Interviewer: What is the target, and where does the binder sit?

Designer: The target is bacterial endonuclease V, a nucleic acid repair enzyme. The site is a largely helical surface, with a leucine-rich centre and polar edges. Our binder is a 65-residue helical miniprotein.

Interviewer: The target sequence is: MKLAIDAHYHGETGTVAGVLFTTWQSCEAKEEIKTQILDVALYETGEFYKRELPGILKLLQQINPLPSYIVIDGYVHLGHDEKPGLGQHLYDALEQKVAIIGVAKSRYIGTPETAELFRGKSRRPLYVTSAGVDQAEAKGYIAQMCGQSRLPVLLKRVDRLCREST

And the starting binder is: MKRRKLSARELSEESAERALKSVERFAKKYAEEFSKMSPKQKAELKLELFLIAYLIALNDLLAEQ

Designer: Every structure and shift in binding here is a prediction, not a measurement. All changes are to the binder, and each variant builds on the running best.

Interviewer: Does Y30K with K40A make this a better binder?

Designer: No, it is predicted to be far worse. Binder Tyr30 rests against target Pro84 and His89 and hydrogen-bonds to Asp92, while binder Lys40 forms a salt bridge with target Asp39. With both replaced, the binder cannot be placed reliably, and either loss could be responsible.

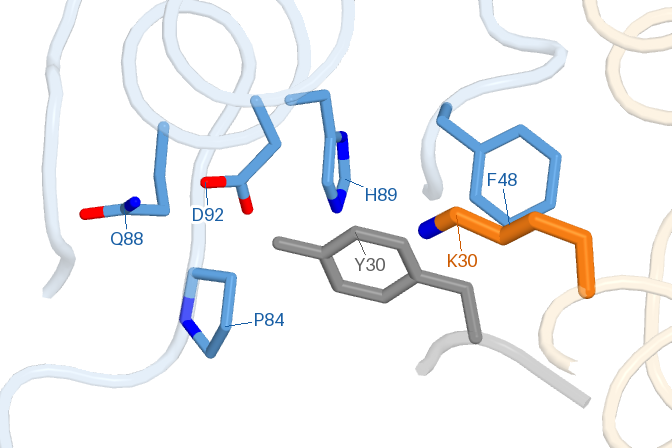
Y30K overlaid on the earlier pose, with the old side chain gray, the new one orange, and target residues including Pro84, His89 and Asp92 blue. In every panel, a dashed line is a polar contact in that particular model; a bond that most other predictions lack is treated as absent in the text.

Interviewer: What do K40R and Q41E do to binding?

Designer: They strengthen predicted binding, so this becomes the running best. The contacts don't explain why. The salt bridge to target Asp39 and a hydrogen bond to the backbone of target Leu42 give way to glancing contacts with Asp39 and Tyr43. Binder Arg25 also loses its salt bridge to target Glu95.

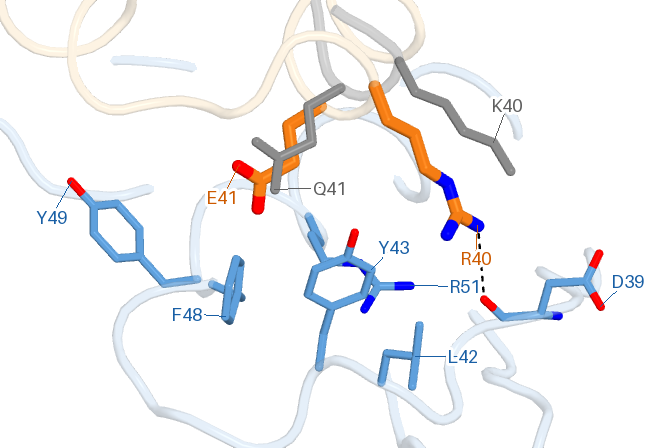
K40R and Q41E beside target Asp39, Leu42 and Tyr43.

Interviewer: Does the variant with R25L and E41P outperform the running best?

Designer: No, it is expected to underperform badly. Binder Arg25 and Glu41 only graze the target, yet the variant has no dependable placement. Proline may disturb the third helix, though its effect isn't isolated.

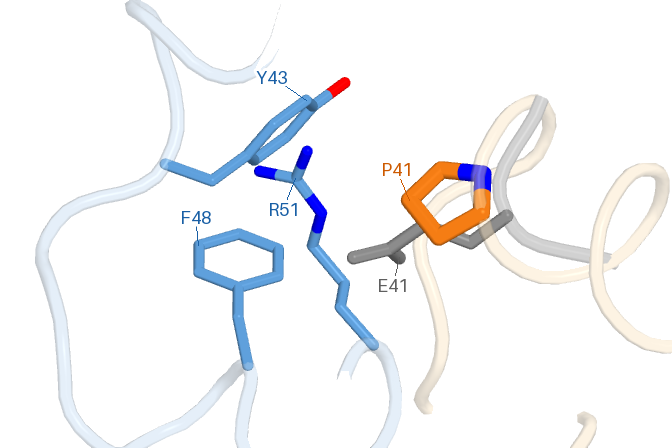
E41P overlaid on the earlier pose, near target Tyr43, Phe48 and Arg51.

Interviewer: Would L45Q with I56V be a gain or a loss?

Designer: A large predicted loss. Binder Leu45 touches target Leu53 and Pro54, but glutamine keeps only Pro54. Binder Ile56 reaches target Leu66, Leu94, Glu95 and Lys97, but the smaller valine keeps only Lys97. Reduced hydrophobic packing probably outweighs the contacts gained elsewhere with target Glu95.

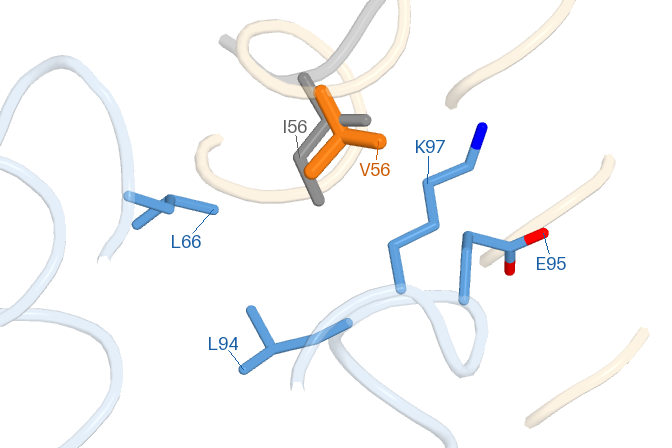
I56V among target Leu66, Leu94, Glu95 and Lys97.

Interviewer: If we introduce E48G and A53E, should the binder improve?

Designer: No, expect a steep decline. Binder Glu48 lies along target Pro54, Leu57 and Lys58 and hydrogen-bonds to Gln61. Glycine removes that side chain, while binder Glu53 could repel target Glu95. That is inference, since the new arrangement is uncertain.

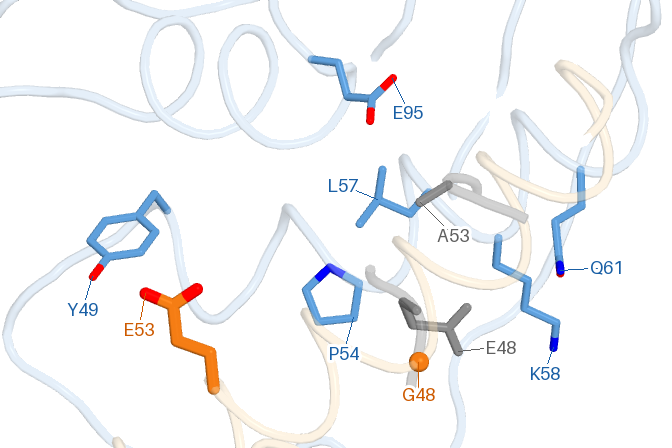
E48G and A53E with target Pro54, Leu57, Lys58, Gln61 and Glu95.

Interviewer: Do S22R and R40E make a better binder?

Designer: No, a much worse one by prediction. Binder Ser22 hydrogen-bonds to target Glu95, and binder Arg40 brushes target Asp39. No clear complex emerges, but arginine might crowd the first spot, and glutamate might be repelled at the second.

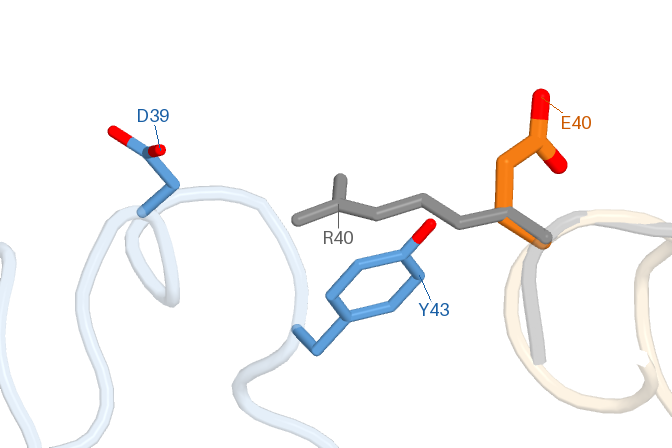
R40E overlaid on the earlier pose, near target Asp39 and Tyr43.

Interviewer: What happens to binding with Y30A and E33D?

Designer: Computed binding weakens sharply. Alanine removes the ring lying against target Pro84, His89 and Asp92, whereas binder Glu33 only skims target Lys50 and His89. The tyrosine seems the likelier loss, though there are no trustworthy new contacts to check.

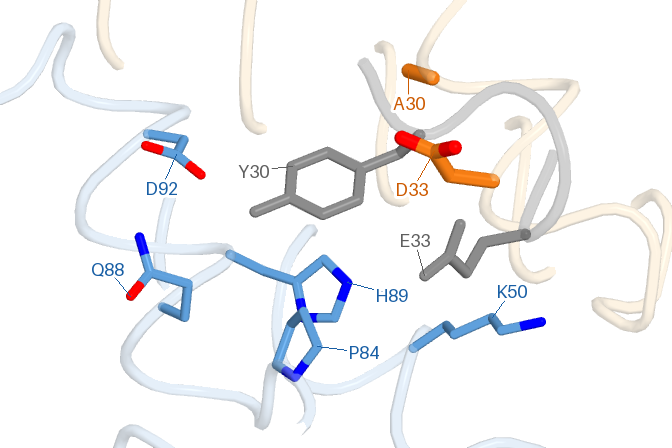
Y30A and E33D overlaid on the earlier pose, near target Lys50, Pro84, His89 and Asp92.

Interviewer: Does Y30F with D60N beat the running best?

Designer: No, it is predicted to fall far behind. Phenylalanine lacks the hydroxyl that bonds to target Asp92, and asparagine lacks the charge that pairs binder Asp60 with target Lys97. Either could matter, and the variant's position is unresolved.

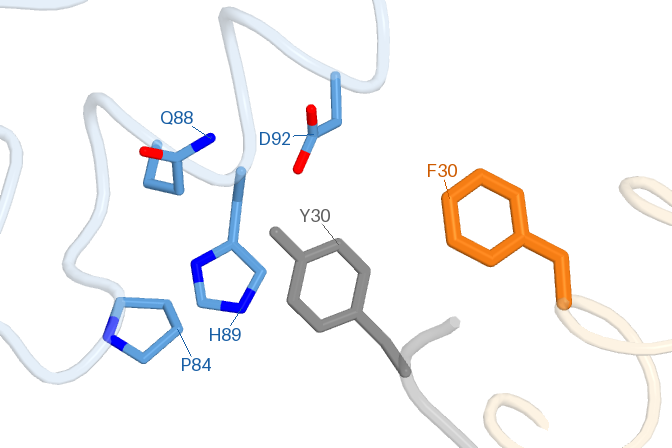
Y30F overlaid on the earlier pose, near target Pro84, His89 and Asp92.

Interviewer: Are I52W and A53V a gain or a loss?

Designer: A heavy modelled loss. Binder Ile52 nestles against target Leu60 and Leu94, and binder Ala53 just reaches target Glu95. Both replacements are bulkier, so crowding is plausible, but there is no convincing complex to show it.

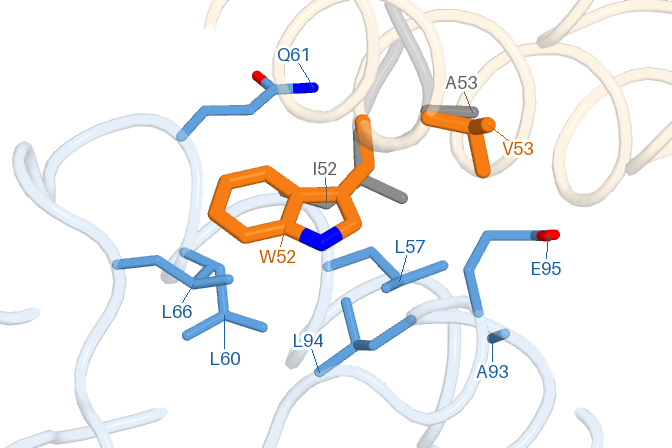
I52W and A53V near target Leu60, Leu94 and Glu95.

Interviewer: Should we expect improvement from E33A and L51I?

Designer: No, expect a major decline. Binder Glu33 has only slight contacts, and binder Leu51 leans on target Gln61. The variant cannot be positioned with confidence, and those modest contacts don't explain so large a drop.

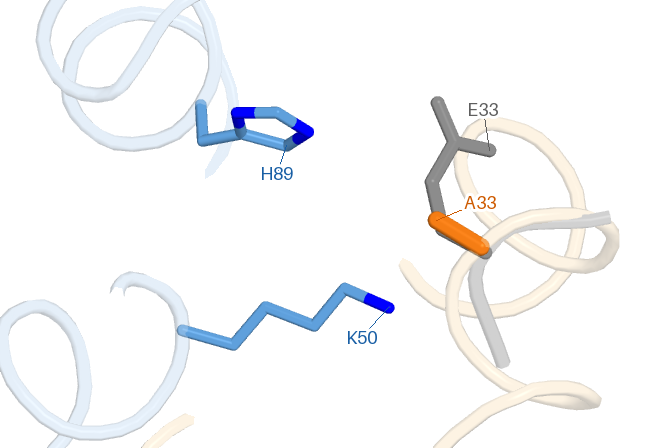
E33A overlaid on the earlier pose, near target Lys50 and His89.

Interviewer: Is the binder better with E41Q and E48Q?

Designer: No, the prediction is far worse. Both changes keep the shape but remove a negative charge. Binder Glu41 hardly meets target Tyr43, while binder Glu48 lies against target Lys58, where charge may help. The new contacts are too uncertain to say more.

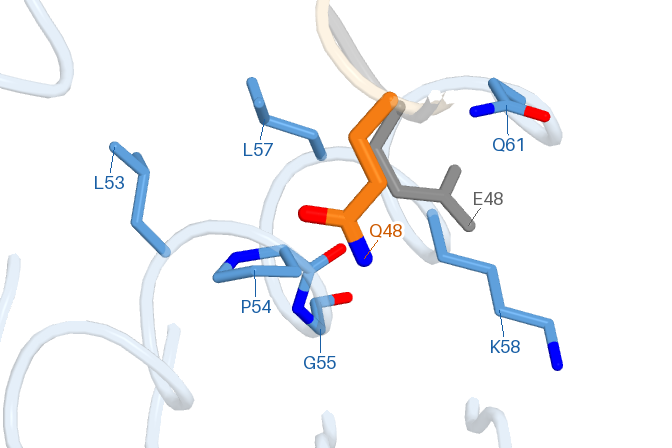
E48Q overlaid on the earlier pose, near target Pro54, Leu57, Lys58 and Gln61.

Interviewer: What do E44Q and I52V do to binding?

Designer: They greatly weaken it in the model. Binder Gln44 picks up target Tyr43, but valine meets target Leu57 where isoleucine meets Leu60 and Leu94. The binder shifts, and its Leu45 leaves target Pro54, suggesting a poorer hydrophobic fit.

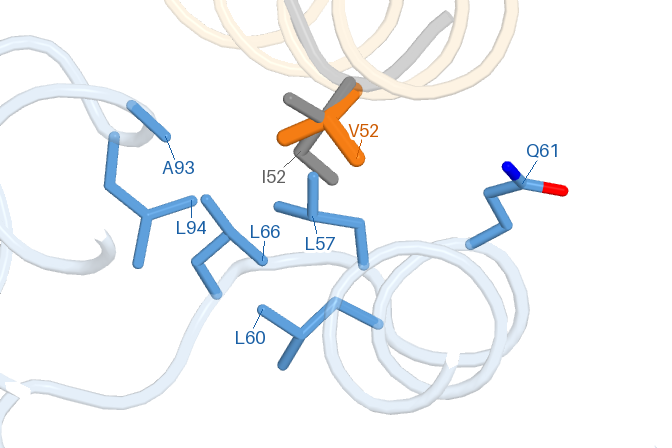
I52V near target Leu57, Leu60 and Leu94.

Interviewer: Does the variant with E48D and N59D outperform the running best?

Designer: No, it is computed to underperform by a wide margin. Its placement is unclear, but the shorter Asp48 on the binder may miss target Gln61, and binder Asp59 cannot donate a hydrogen bond to target Asn64 as asparagine can.

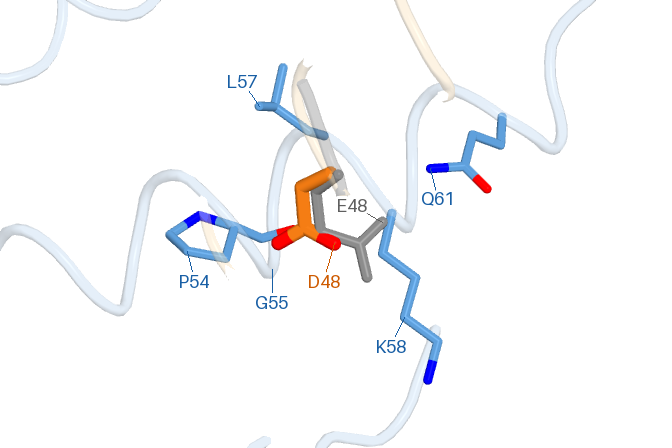
E48D overlaid on the earlier pose, near target Pro54, Lys58 and Gln61.

Interviewer: Would L51N with L55M be a gain or a loss?

Designer: A predicted gain, and both join the running best. Binder Asn51 keeps the contact with target Gln61, offering it a polar neighbour. Binder Leu55 also touches that glutamine, but the longer, flexible methionine reaches target Asn64 and Leu66 instead, which may extend the packing. Binder Glu41 also gains contact with target Lys50. Neither change can take sole credit.

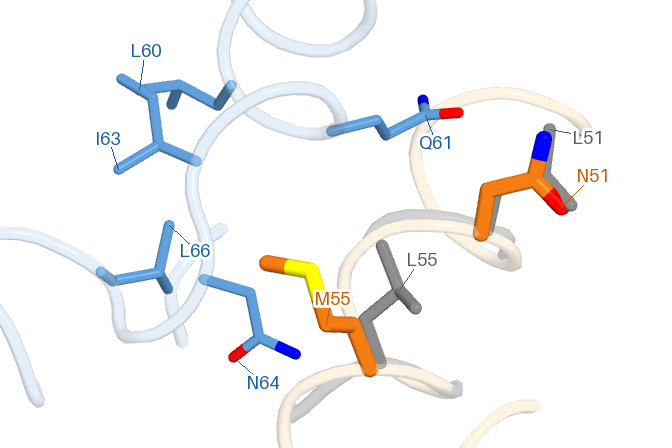
L51N and L55M beside target Gln61, Asn64 and Leu66.

Interviewer: If we introduce D60E and E64Q, should binding improve?

Designer: No, expect no meaningful difference, so the running best stands. Binder Glu60 preserves the salt bridge to target Lys97, and binder position 64 has no lasting contact either way.

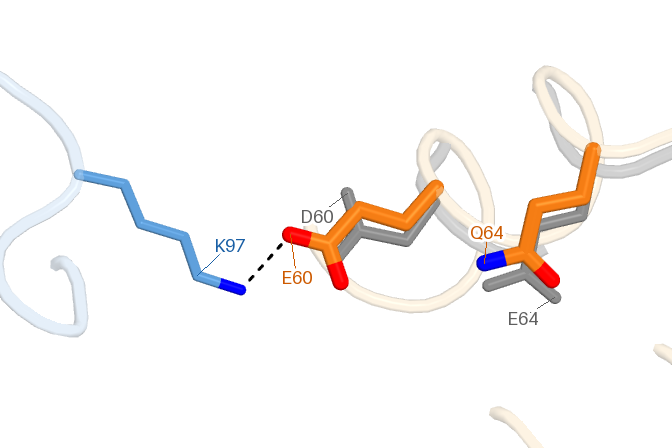
D60E and E64Q with target Lys97.

Interviewer: Do E33D and E44I make a better binder?

Designer: No, it is predicted to be about the same, and neither is kept. Binder Glu33 now rests on target Tyr49. Aspartate hydrogen-bonds to target Tyr49 and His89 but sits near the like charge of Glu47. Binder Ile44 gains target Pro54, while binder Glu41 loses target Lys50. These effects may cancel.

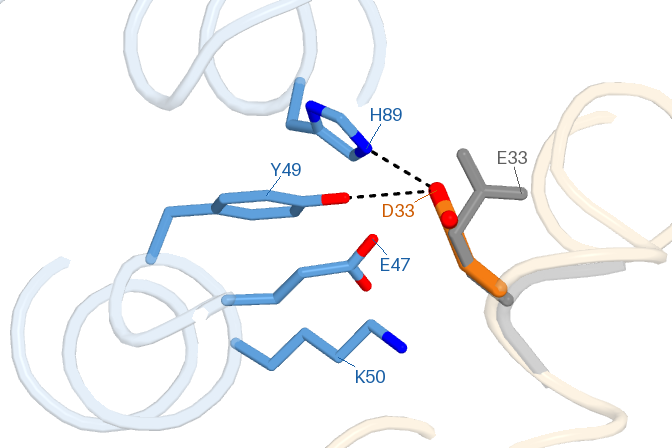
E33D among target Glu47, Tyr49, Lys50 and His89.

Interviewer: What do E32D and E64Q do to binding?

Designer: Nothing notable; modelled binding holds steady, and the running best stays. Neither binder position engages the target consistently, before or after.

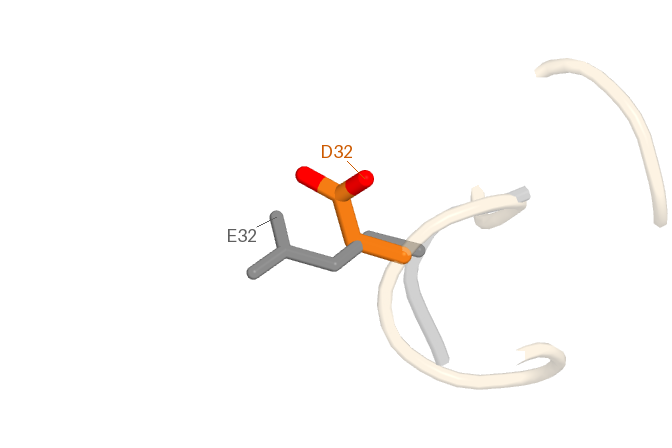
E32D, with no target residue close enough to draw.

Interviewer: Does R40A with L49F outperform the running best?

Designer: No, it is expected to underperform. Alanine gives up a faint contact with target Asp39, and phenylalanine meets target Leu57 and Ala93 just as leucine does. Elsewhere, binder Lys29 and Ile56 lose packing against target Asp92 and Glu95, respectively. The larger ring may nudge the interface, but its effect isn't isolated.

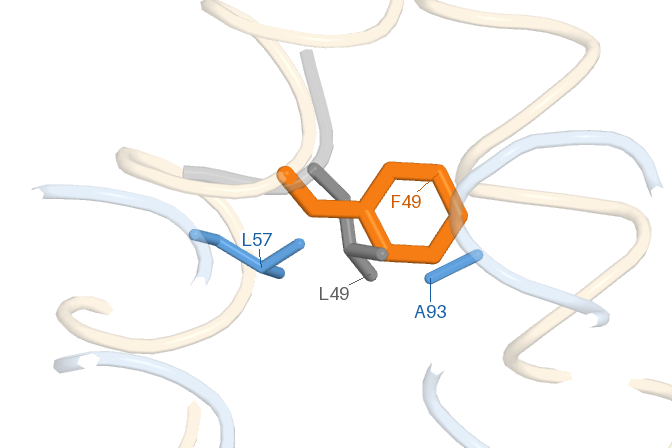
L49F beside target Leu57 and Ala93.

Interviewer: Would E33D with D60E be a gain or a loss?

Designer: Neither, by prediction, so they aren't carried forward. Binder Asp33 stays against target Tyr49 and adds hydrogen bonds to it and His89, while binder Glu60 still pairs with target Lys97. Binder Ile56 loses target Glu95. Either acid seems acceptable at both changed positions.

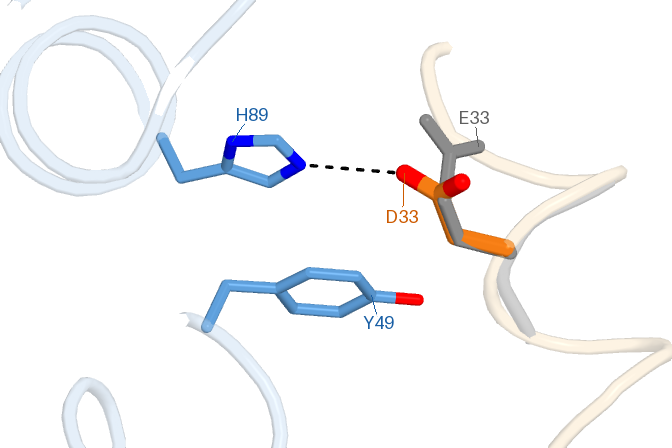
E33D beside target Tyr49 and His89.

Interviewer: Which design is best overall?

Designer: The one carrying K40R, Q41E, L51N and L55M. It is predicted to bind far better than the start, with a confidently modelled interface. Its sequence is: MKRRKLSARELSEESAERALKSVERFAKKYAEEFSKMSPREKAELKLELFNIAYMIALNDLLAEQ

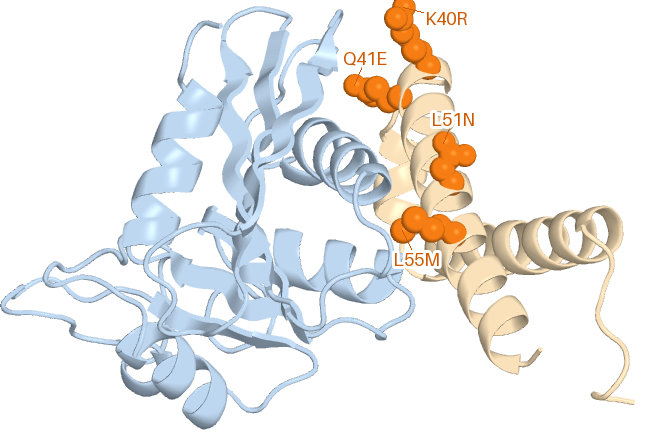
The whole final complex, with the target pale blue, the binder pale orange, and side chains that differ from the start as orange spheres.

Interviewer: So what does this target want from a binder?

Designer: The changes come in pairs, so preferences at single positions are inferences. The predictions favor an aliphatic core of binder Leu45, Leu49, Ile52 and Ile56 against the target's leucines. Beside it, they favor binder Asn51 and Met55 together, covering target Gln61, Asn64 and Leu66.

They also favor keeping binder Tyr30, whose ring and hydroxyl join Phe26 and Lys29 around target His89 and Asp92, and the long, acidic binder Glu48 at target Lys58 and Gln61. At the rim, binder Glu41, which arrives with Arg40, pairs with target Lys50, and either acid at binder position 60 pairs with target Lys97. Binder Ser22 and Asn59 supply hydrogen bonds.

On these predictions, avoid shrinking or enlarging the core side chains or making them polar, replacing binder Tyr30 or Glu48, and putting proline or glycine into the third helix.